Variants of a minibinder against RNA polymerase subunit sigma-70

The target was alphaproteobacterial RNA polymerase subunit sigma-70, possibly a single domain of it: MTDETLRHQLIELIPRLRRFARVLTGNMSDADDVVQATLEKAMRNVDQWQNGTRLDSWVFAIARNAWIDDRRLARNRTQHDDITEMLDIAGDDGQAEVERRSTQRAVRAAVDQLPEEQRLVVGIVLLEGYSYREASEMLDIPIGTVMSRLSRAKAALAALLGPQGAAA

The starting minibinder had 70 residues: PPSVPELEDDMRKRFSRSGGRATLEELEAYVRERYPESSEADIQAAGRALRVLARIMRALRAYFGIPLAQ

Modelled complex:
Amino acid sequence: MTDETLRHQLIELIPRLRRFARVLTGNMSDADDVVQATLEKAMRNVDQWQNGTRLDSWVFAIARNAWIDDRRLARNRTQHDDITEMLDIAGDDGQAEVERRSTQRAVRAAVDQLPEEQRLVVGIVLLEGYSYREASEMLDIPIGTVMSRLSRAKAALAALLGPQGAAA
Amino acid sequence: PPSVPELEDDMRKRFSRSGGRATLEELEAYVRERYPESSEADIQAAGRALRVLARIMRALRAYFGIPLAQ
């Protein structure tokens, strides 16, 4: 695969990769770092991608590894919230807008309270829609571990989101 | 026949492919047709388990600005 073809395919994945990274890191600044590291690693390691397999699955596995590496390196850094997330500023002052922002804060808070290993499973399975088996392969963990982490994450998210889930 | 967790996983995958639009009724009908050997009790148990996941999946997709089924 040529560098230009790979680069084009990676650009198409950026919105998905960005939201996955937000689930993992809990803030936009760290998420952007994971995205950048993932894209750099994908470009450097294209020869390791098996032609005929899904590029998105391979890229998300790289993102997981980039996030693990970043956590080890970032242990000695000052953490701070993304200012964009802290400036969740009112646009239009409609009732629907207020409810949407309240829901967004609840979802963000619930995801941030999950252990990091549960955030991985939530991102892969619930956000990106991979099967339990695909998640097991992508994360290199037993399928029973995928299921148990998801079960715990489901219980925690249901409790924290309350009856405010997507309407009937 | 598939186990209850296997039914749930198939329903969840179908729900995800629909962009979150598939109803519980549609998902139960889907697995009922695909697995005629499965009991109604097992299908309904999988549906109950999926209901919680579906709420969470919709909330996550709404938070990240992903259109539900559009």
């Amino acid at each position: 695969m040529t560098d230009e073809t790979l680069r084009h395919q990676l650009i198409e994945l950026i919105p998905r990769l960005r939201r996955f990274a937000r689930v993992l890191t809990g803030n936009m600044s760290d998420a952007d770092d994971v995205v950048q590291a993932t894209l750099e690693k994908a470009m450097r390691n294209v020869d390791q991608w098996q032609n005929g397999t899904r590029l998105d699955s391979w890229v998300f596995a790289i993102a997981r590894n980039a996030w693990i590496d970043d956590r080890r390196l970032a242990r000695n850094r000052t953490q701070h919230d993304d200012i964009t997330e802290m400036l969740d500023i009112a646009g239009d002052d409609g009732q629907a807008e207020v409810e949407r922002r309240s829901t967004q804060r609840a979802v963000r808070a619930a995801v941030d309270q999950l252990p990091e290993e549960q955030r991985l499973v939530v991102g892969i399975v619930l956000l990106e829609g991979y099967s339990y088996r695909e998640a097991s392969e992508m994360l290199d963990i037993p399928i029973g571990t995928v299921m148990s982490r998801l079960s715990r994450a489901k219980a925690a998210l249901a409790a924290l989101l309350g009856p405010q889930g997507a309407a009937a | 026949p598939p186990s209850v967790p296997e039914l749930e996983d198939d329903m969840r995958k179908r729900f995800s492919r629909s962009g979150g639009r598939a109803t519980l009724e549609e998902l139960e009908a889907y697995v009922r047709e695909r697995y005629p050997e499965s009991s109604e009790a097992d299908i309904q148990a999988a549906g109950r388990a999926l209901r919680v996941l579906a709420r969470i999946m919709r909330a996550l997709r709404a938070y990240f600005g992903i259109p539900l089924a559009q």

The site was largely helical. The binder's third helix laid L53, I56, M57 and L60 against target residues V122, L126, K154 and L157, while binder Y63 and F64 reached the area around target R22, V23 and V107. From the first helix, E8 formed a salt bridge with target K154, R12 hydrogen-bonded to the backbone of target V125 and Y130, and D9 and K13 met target Y132 and S131.

All structures and binding changes here were computed predictions, not measurements. Each design was built on the best so far, the reference, and compared with it.

Design 1. Grafting E8A/V52F onto the starting reference loosened its predicted grip. Alanine could not keep binder E8's salt bridge to target K154, and phenylalanine added bulk where binder V52 had grazed target A158. Either might have hurt, but the variant could not be placed reliably on the target.

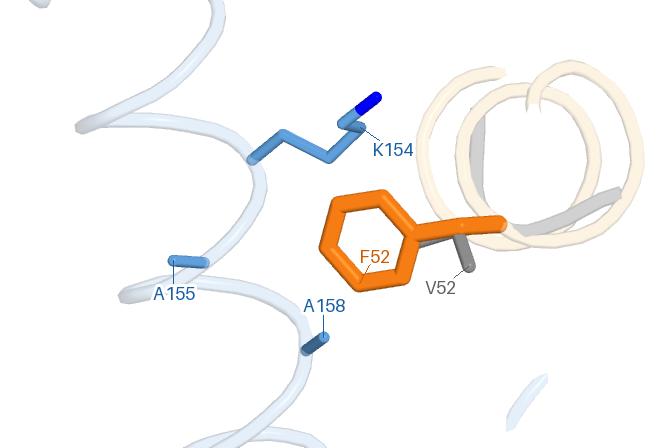
V52F laid onto the earlier pose near target K154, A155 and A158, with the old side chain gray, the new one orange and target residues blue. In every panel, a dashed line is a polar contact in that particular model; some don't hold up in repeat predictions, and the text doesn't count them.

Design 2. S16N/A59Y was predicted to be a neutral change. In the third helix, tyrosine turned alanine's glancing contact with target V107 and L161 into fuller packing and reached T103. In the first, asparagine gave up serine's faint contact with target G129. The extra packing brought no net gain, and the reference stayed.

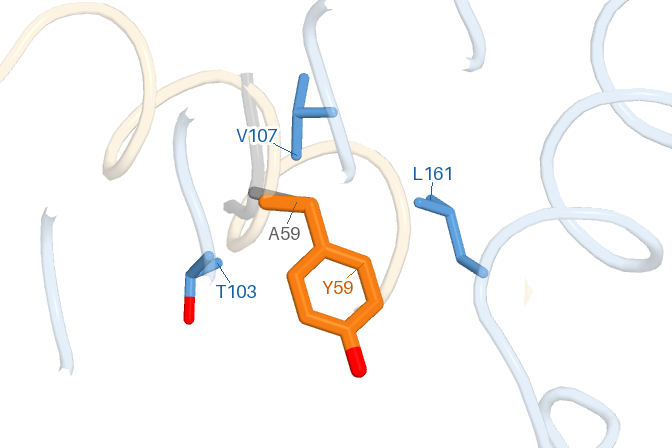
A59Y beside target T103, V107 and L161.

Design 3. The consequence of D9Q/L53Y was weaker predicted binding. Binder D9 had rested on target Y132, and binder L53 on target L126 and K154. A large ring with a polar tip may have fitted the leucine's place poorly, although no dependable pose emerged to show it.

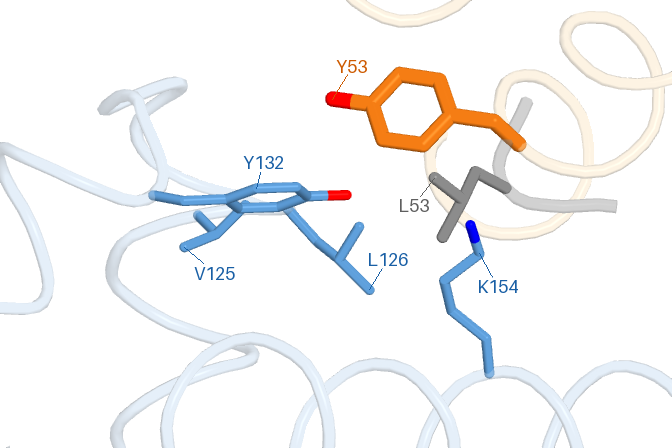
L53Y among target V125, L126, Y132 and K154.

Design 4. D9E/K13Q was likely a wash. Glutamate kept aspartate's contact with target Y132, added a hydrogen bond to its backbone and touched S131. Glutamine lay against target S131 as lysine had. These first-helix positions apparently tolerated other polar side chains.

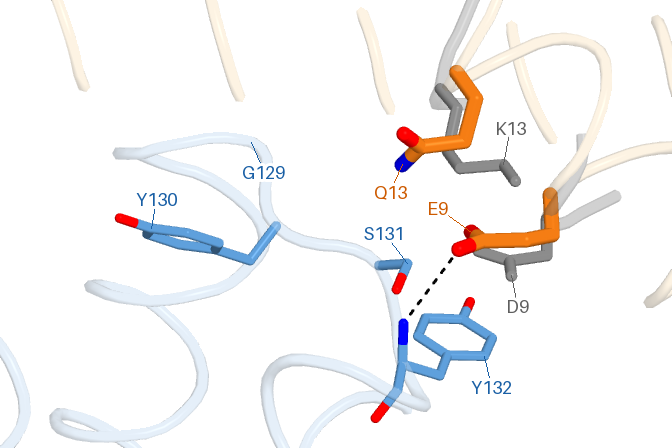
D9E/K13Q alongside target G129, Y130, S131 and Y132.

Design 5. Putting V52P/L53G into the reference weakened its modelled hold, leaving the bound arrangement uncertain. Glycine removed the side chain that had met target L126 and K154, and proline replaced a valine near target A158. Both tend to destabilize helices, so the binder's third helix may have suffered.

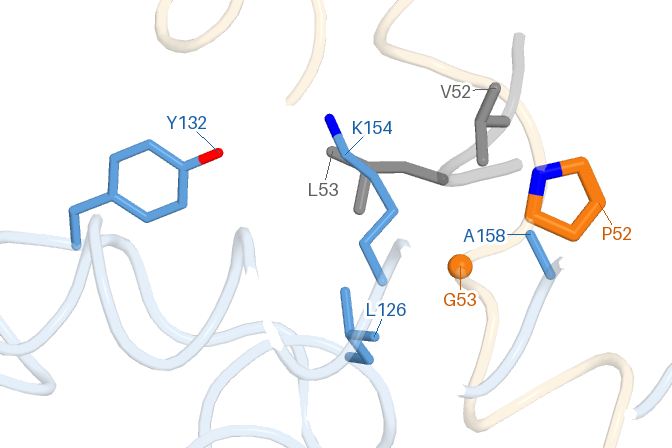
V52P/L53G laid onto the earlier pose near target L126, Y132, K154 and A158.

Design 6. D9Y/K13S probably made a worse binder, according to the prediction. A bulky ring replaced the aspartate beside target Y132, and a short serine replaced the lysine that had reached target S131. Without a trustworthy pose, crowding could not be told apart from lost contact.

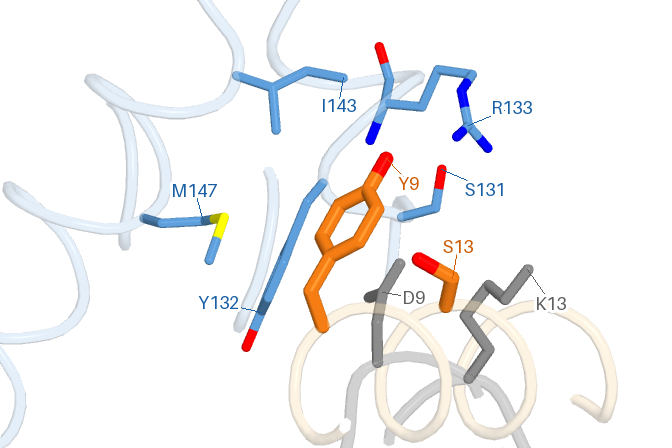
D9Y/K13S with target S131, Y132, R133, I143 and M147.

Design 7. The result of S16R/F64S was preserved binding in the prediction. Arginine hydrogen-bonded to the backbone of target L127 and E128, but brought its positive charge near target R19. Serine kept only target R19 from phenylalanine's contacts, losing R22, V23 and L127. Gains and losses may have cancelled.

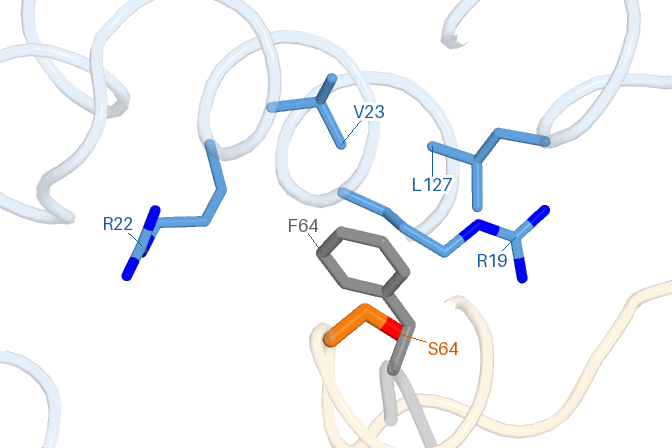
F64S facing target R19, R22, V23 and L127.

Design 8. L60F/I66G likely made little difference. At binder position 60, phenylalanine kept target V122 and exchanged L126 for V107, V111 and L157. Glycine in the binder's tail lost isoleucine's contact with target R19. The hydrophobic patch seemed able to house a ring, but the pair was not kept.

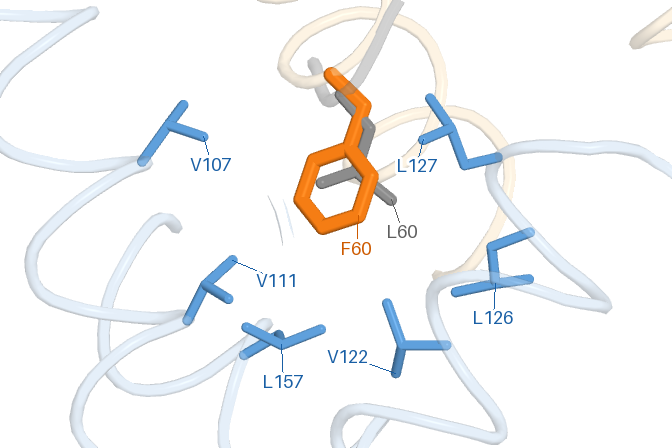
L60F among target V107, V111, V122, L126, L127 and L157.

Design 9. Adding A54N/F64Y to the reference left its computed grip about the same. Binder position 54 made no lasting target contact before or after. Tyrosine at 64 retained target R22, V23 and L127 while losing R19, consistent with one aromatic ring standing in for another.

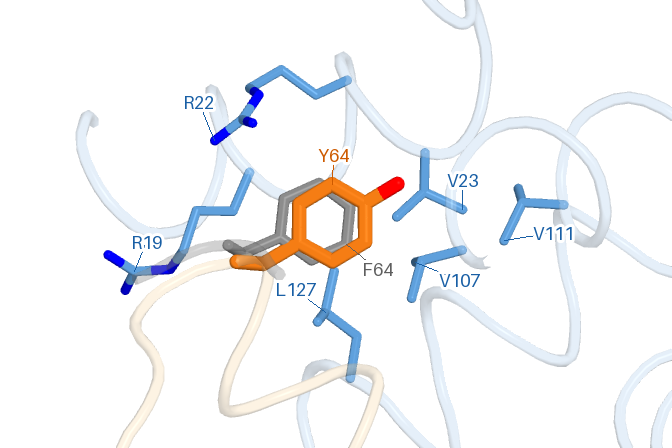
F64Y near target R19, R22, V23 and L127.

Design 10. A49K/R55Y gave what was predicted to be a poorer binder. In the third helix, A49 had had no regular partner, whereas R55 had hydrogen-bonded to the backbone of target G162. Losing arginine's long, flexible donor was one possible cause, but the new contacts could not be established.

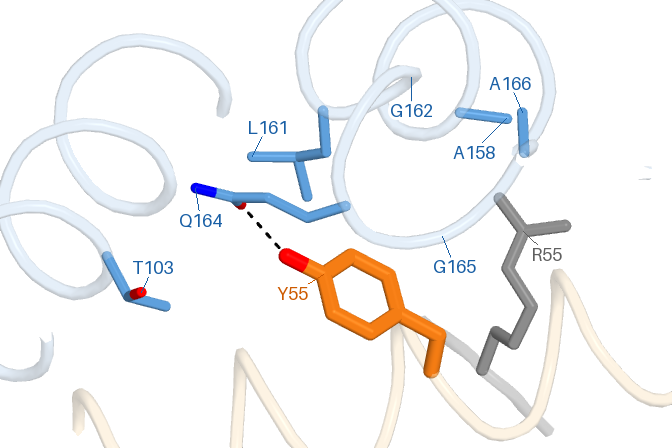
R55Y near target L161, G162, Q164 and G165.

Design 11. The effect of D9S/L53F was reduced predicted binding, with no reliable placement. Serine shortened the side chain beside target Y132, and phenylalanine enlarged the one against target L126 and K154. Every replacement of binder L53 had now accompanied a setback, suggesting that leucine fitted well, though it was never changed alone.

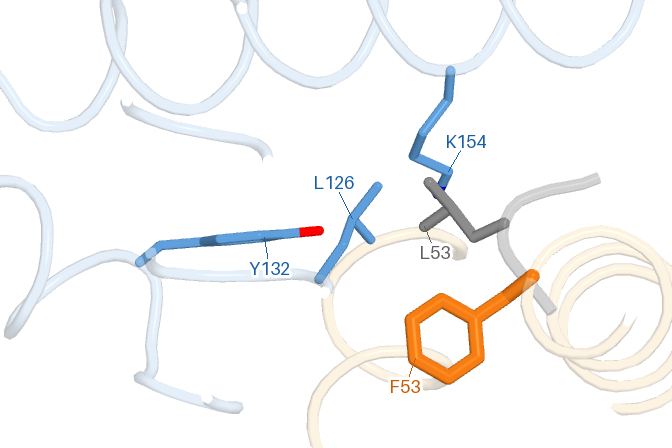
L53F beside target L126, Y132 and K154.

Design 12. Y63A/F64Y was likely a large improvement. Alanine at binder position 63 gave up tyrosine's hydrogen bond to target R22, stayed against Q104 and V107, and hydrogen-bonded through its own backbone to R108. The ring at binder position 64 kept target R22 and V23 but traded R19 and L127 for R108 and V111. Since F64Y had brought no gain alongside A54N, shrinking its neighbour may have let the ring settle differently. Y63A was not tried alone, and both substitutions entered the new reference.

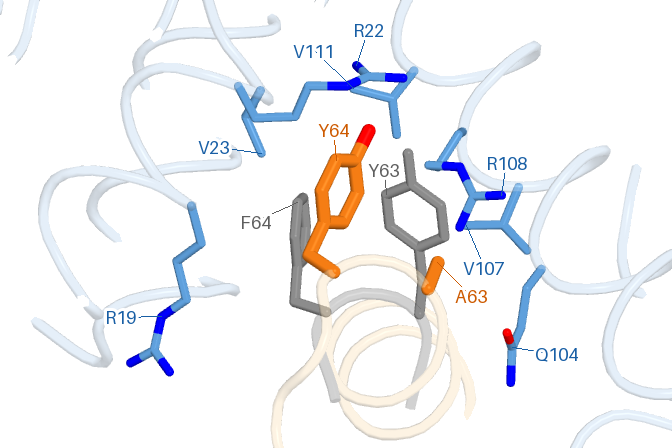
Y63A/F64Y with target R22, V23, Q104, V107, R108 and V111.

Design 13. Grafting A59V/R61Y onto that reference improved its predicted grip. Valine touched target V107 as well as L161, which alanine had already reached, and tyrosine met target L127 where arginine had had no stable partner. Better cover of this hydrophobic surface plausibly helped, although contacts also shifted elsewhere, with binder E8 gaining a hydrogen bond to target Y132. Both substitutions were carried forward.

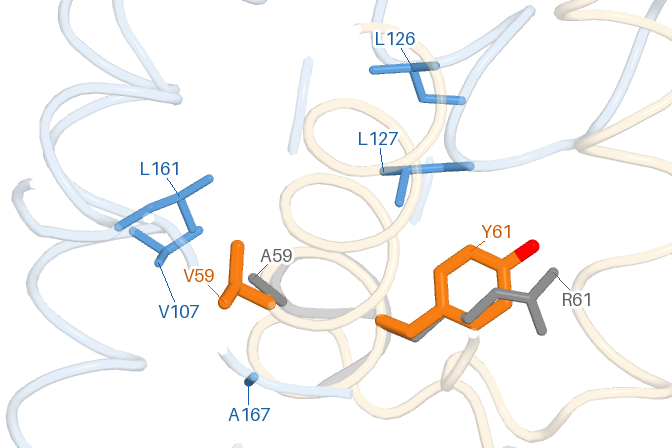
A59V/R61Y near target V107, L126, L127 and L161.

Design 14. S16H probably made a better binder, as modelled. Where serine had made no persistent contact, histidine hydrogen-bonded to the backbone of target L127 and lay against E128 and G129. Its ring apparently supplied the reach to engage this helix end and loop. The gain came even though binder E8 lost its salt bridge to target K154, and S16H joined the reference.

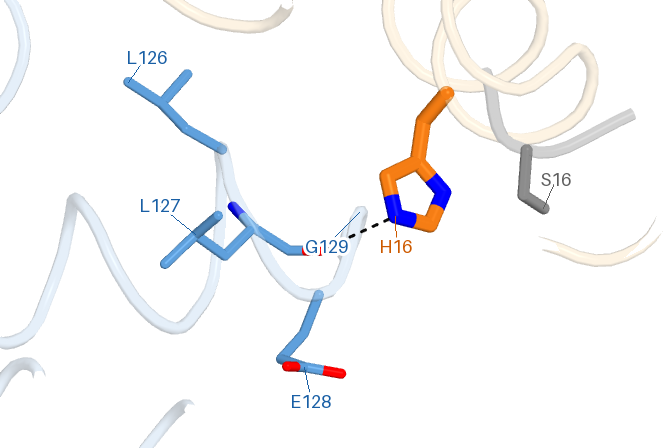
S16H near target L127, E128 and G129, with the old binder laid onto the new pose.

Design 15. The consequence of D9N/H16R was weaker computed binding. Asparagine kept the hydrogen bond to the backbone of target Y132 but no longer packed against that residue. Arginine lost histidine's contacts with target L127, E128 and G129 and sat near the positive target R19. Lost contacts and repulsion could both have contributed.

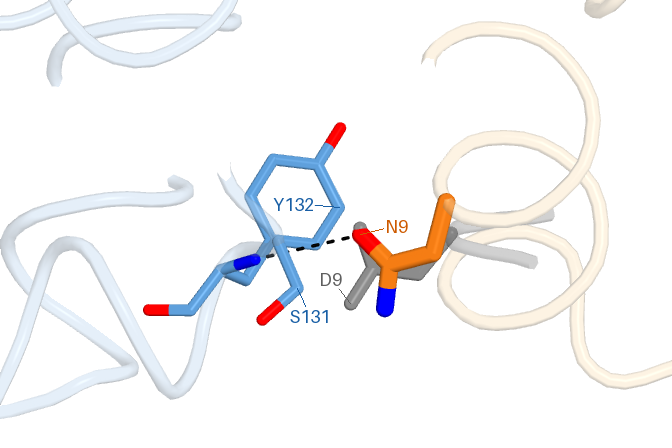
D9N beside target S131 and Y132.

Design 16. I56P was likely a severe setback. Isoleucine had spanned target K154, L157 and L161, whereas proline reached only L161. Proline also lacks the backbone hydrogen that a helix uses for bonding, so this lone substitution probably cost both packing and stability in the third helix.

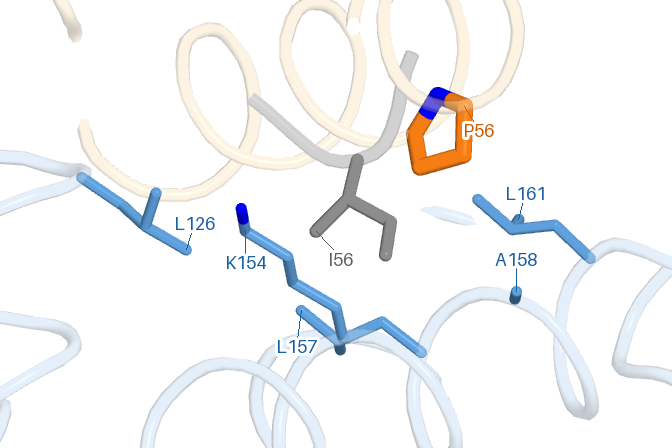
I56P facing target K154, L157, A158 and L161.

Design 17. Introducing R12V/L60M greatly loosened the reference's predicted hold. Valine lost all of arginine's contacts, including the hydrogen bonds to the backbone of target V125 and Y130. Methionine kept leucine's contact with target L126 and added V122 and L127. The loss of binder R12 seemed the likelier cause, though it was not isolated.

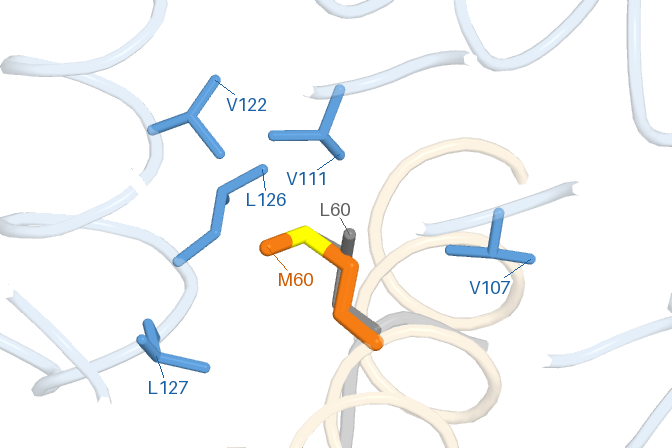
L60M among target V122, L126 and L127.

Design 18. K13M/A63S was probably neutral. Methionine stayed on target S131 and traded lysine's salt bridge with target E134 for contact with Y130. Serine reproduced alanine's contacts with target Q104, V107 and R108, suggesting that either small residue fitted. The reference was unchanged.

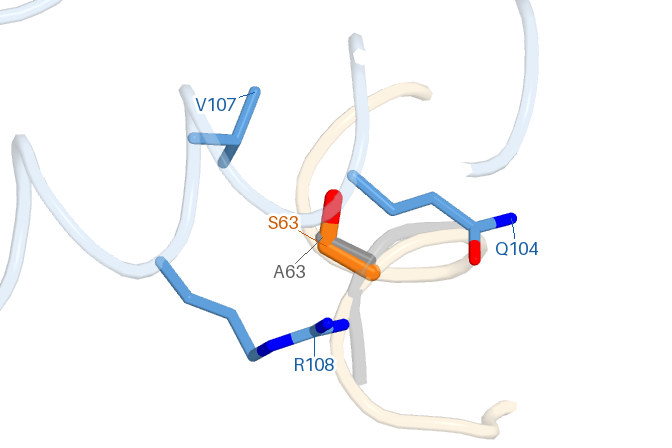
A63S beside target Q104, V107 and R108.

The best overall was design 14, which carried S16H/A59V/R61Y/Y63A/F64Y and was predicted to bind far better than the start: PPSVPELEDDMRKRFHRSGGRATLEELEAYVRERYPESSEADIQAAGRALRVLARIMRVLYAAYGIPLAQ

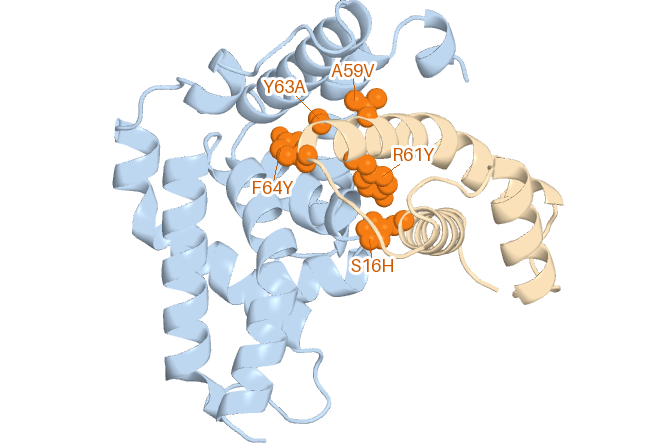
The final complex, with the target pale blue, the binder pale orange and side chains that differ from the start as orange spheres.

The predictions favored a binder whose third helix covered the target's hydrophobic surface, with L53, I56, M57 and L60 around target L126, L157 and the long side chain of K154. The largest gain came from pairing a small residue at binder position 63 with tyrosine at 64. Valine at 59 and tyrosine at 61 helped as a pair, although the latter's contact did not persist in the final complex.

On the binder's first helix, they favored side chains able to hydrogen-bond to the target's backbone, above all arginine at 12 and histidine at 16. Position 9 did best with an acidic residue, though it was never varied alone, while 13 accepted glutamine or methionine. The clearest thing to avoid was proline within the third helix. On the less certain evidence of paired substitutions, the predictions also disfavored removing R12, exchanging H16 for arginine near target R19, and replacing L53 with glycine or an aromatic ring.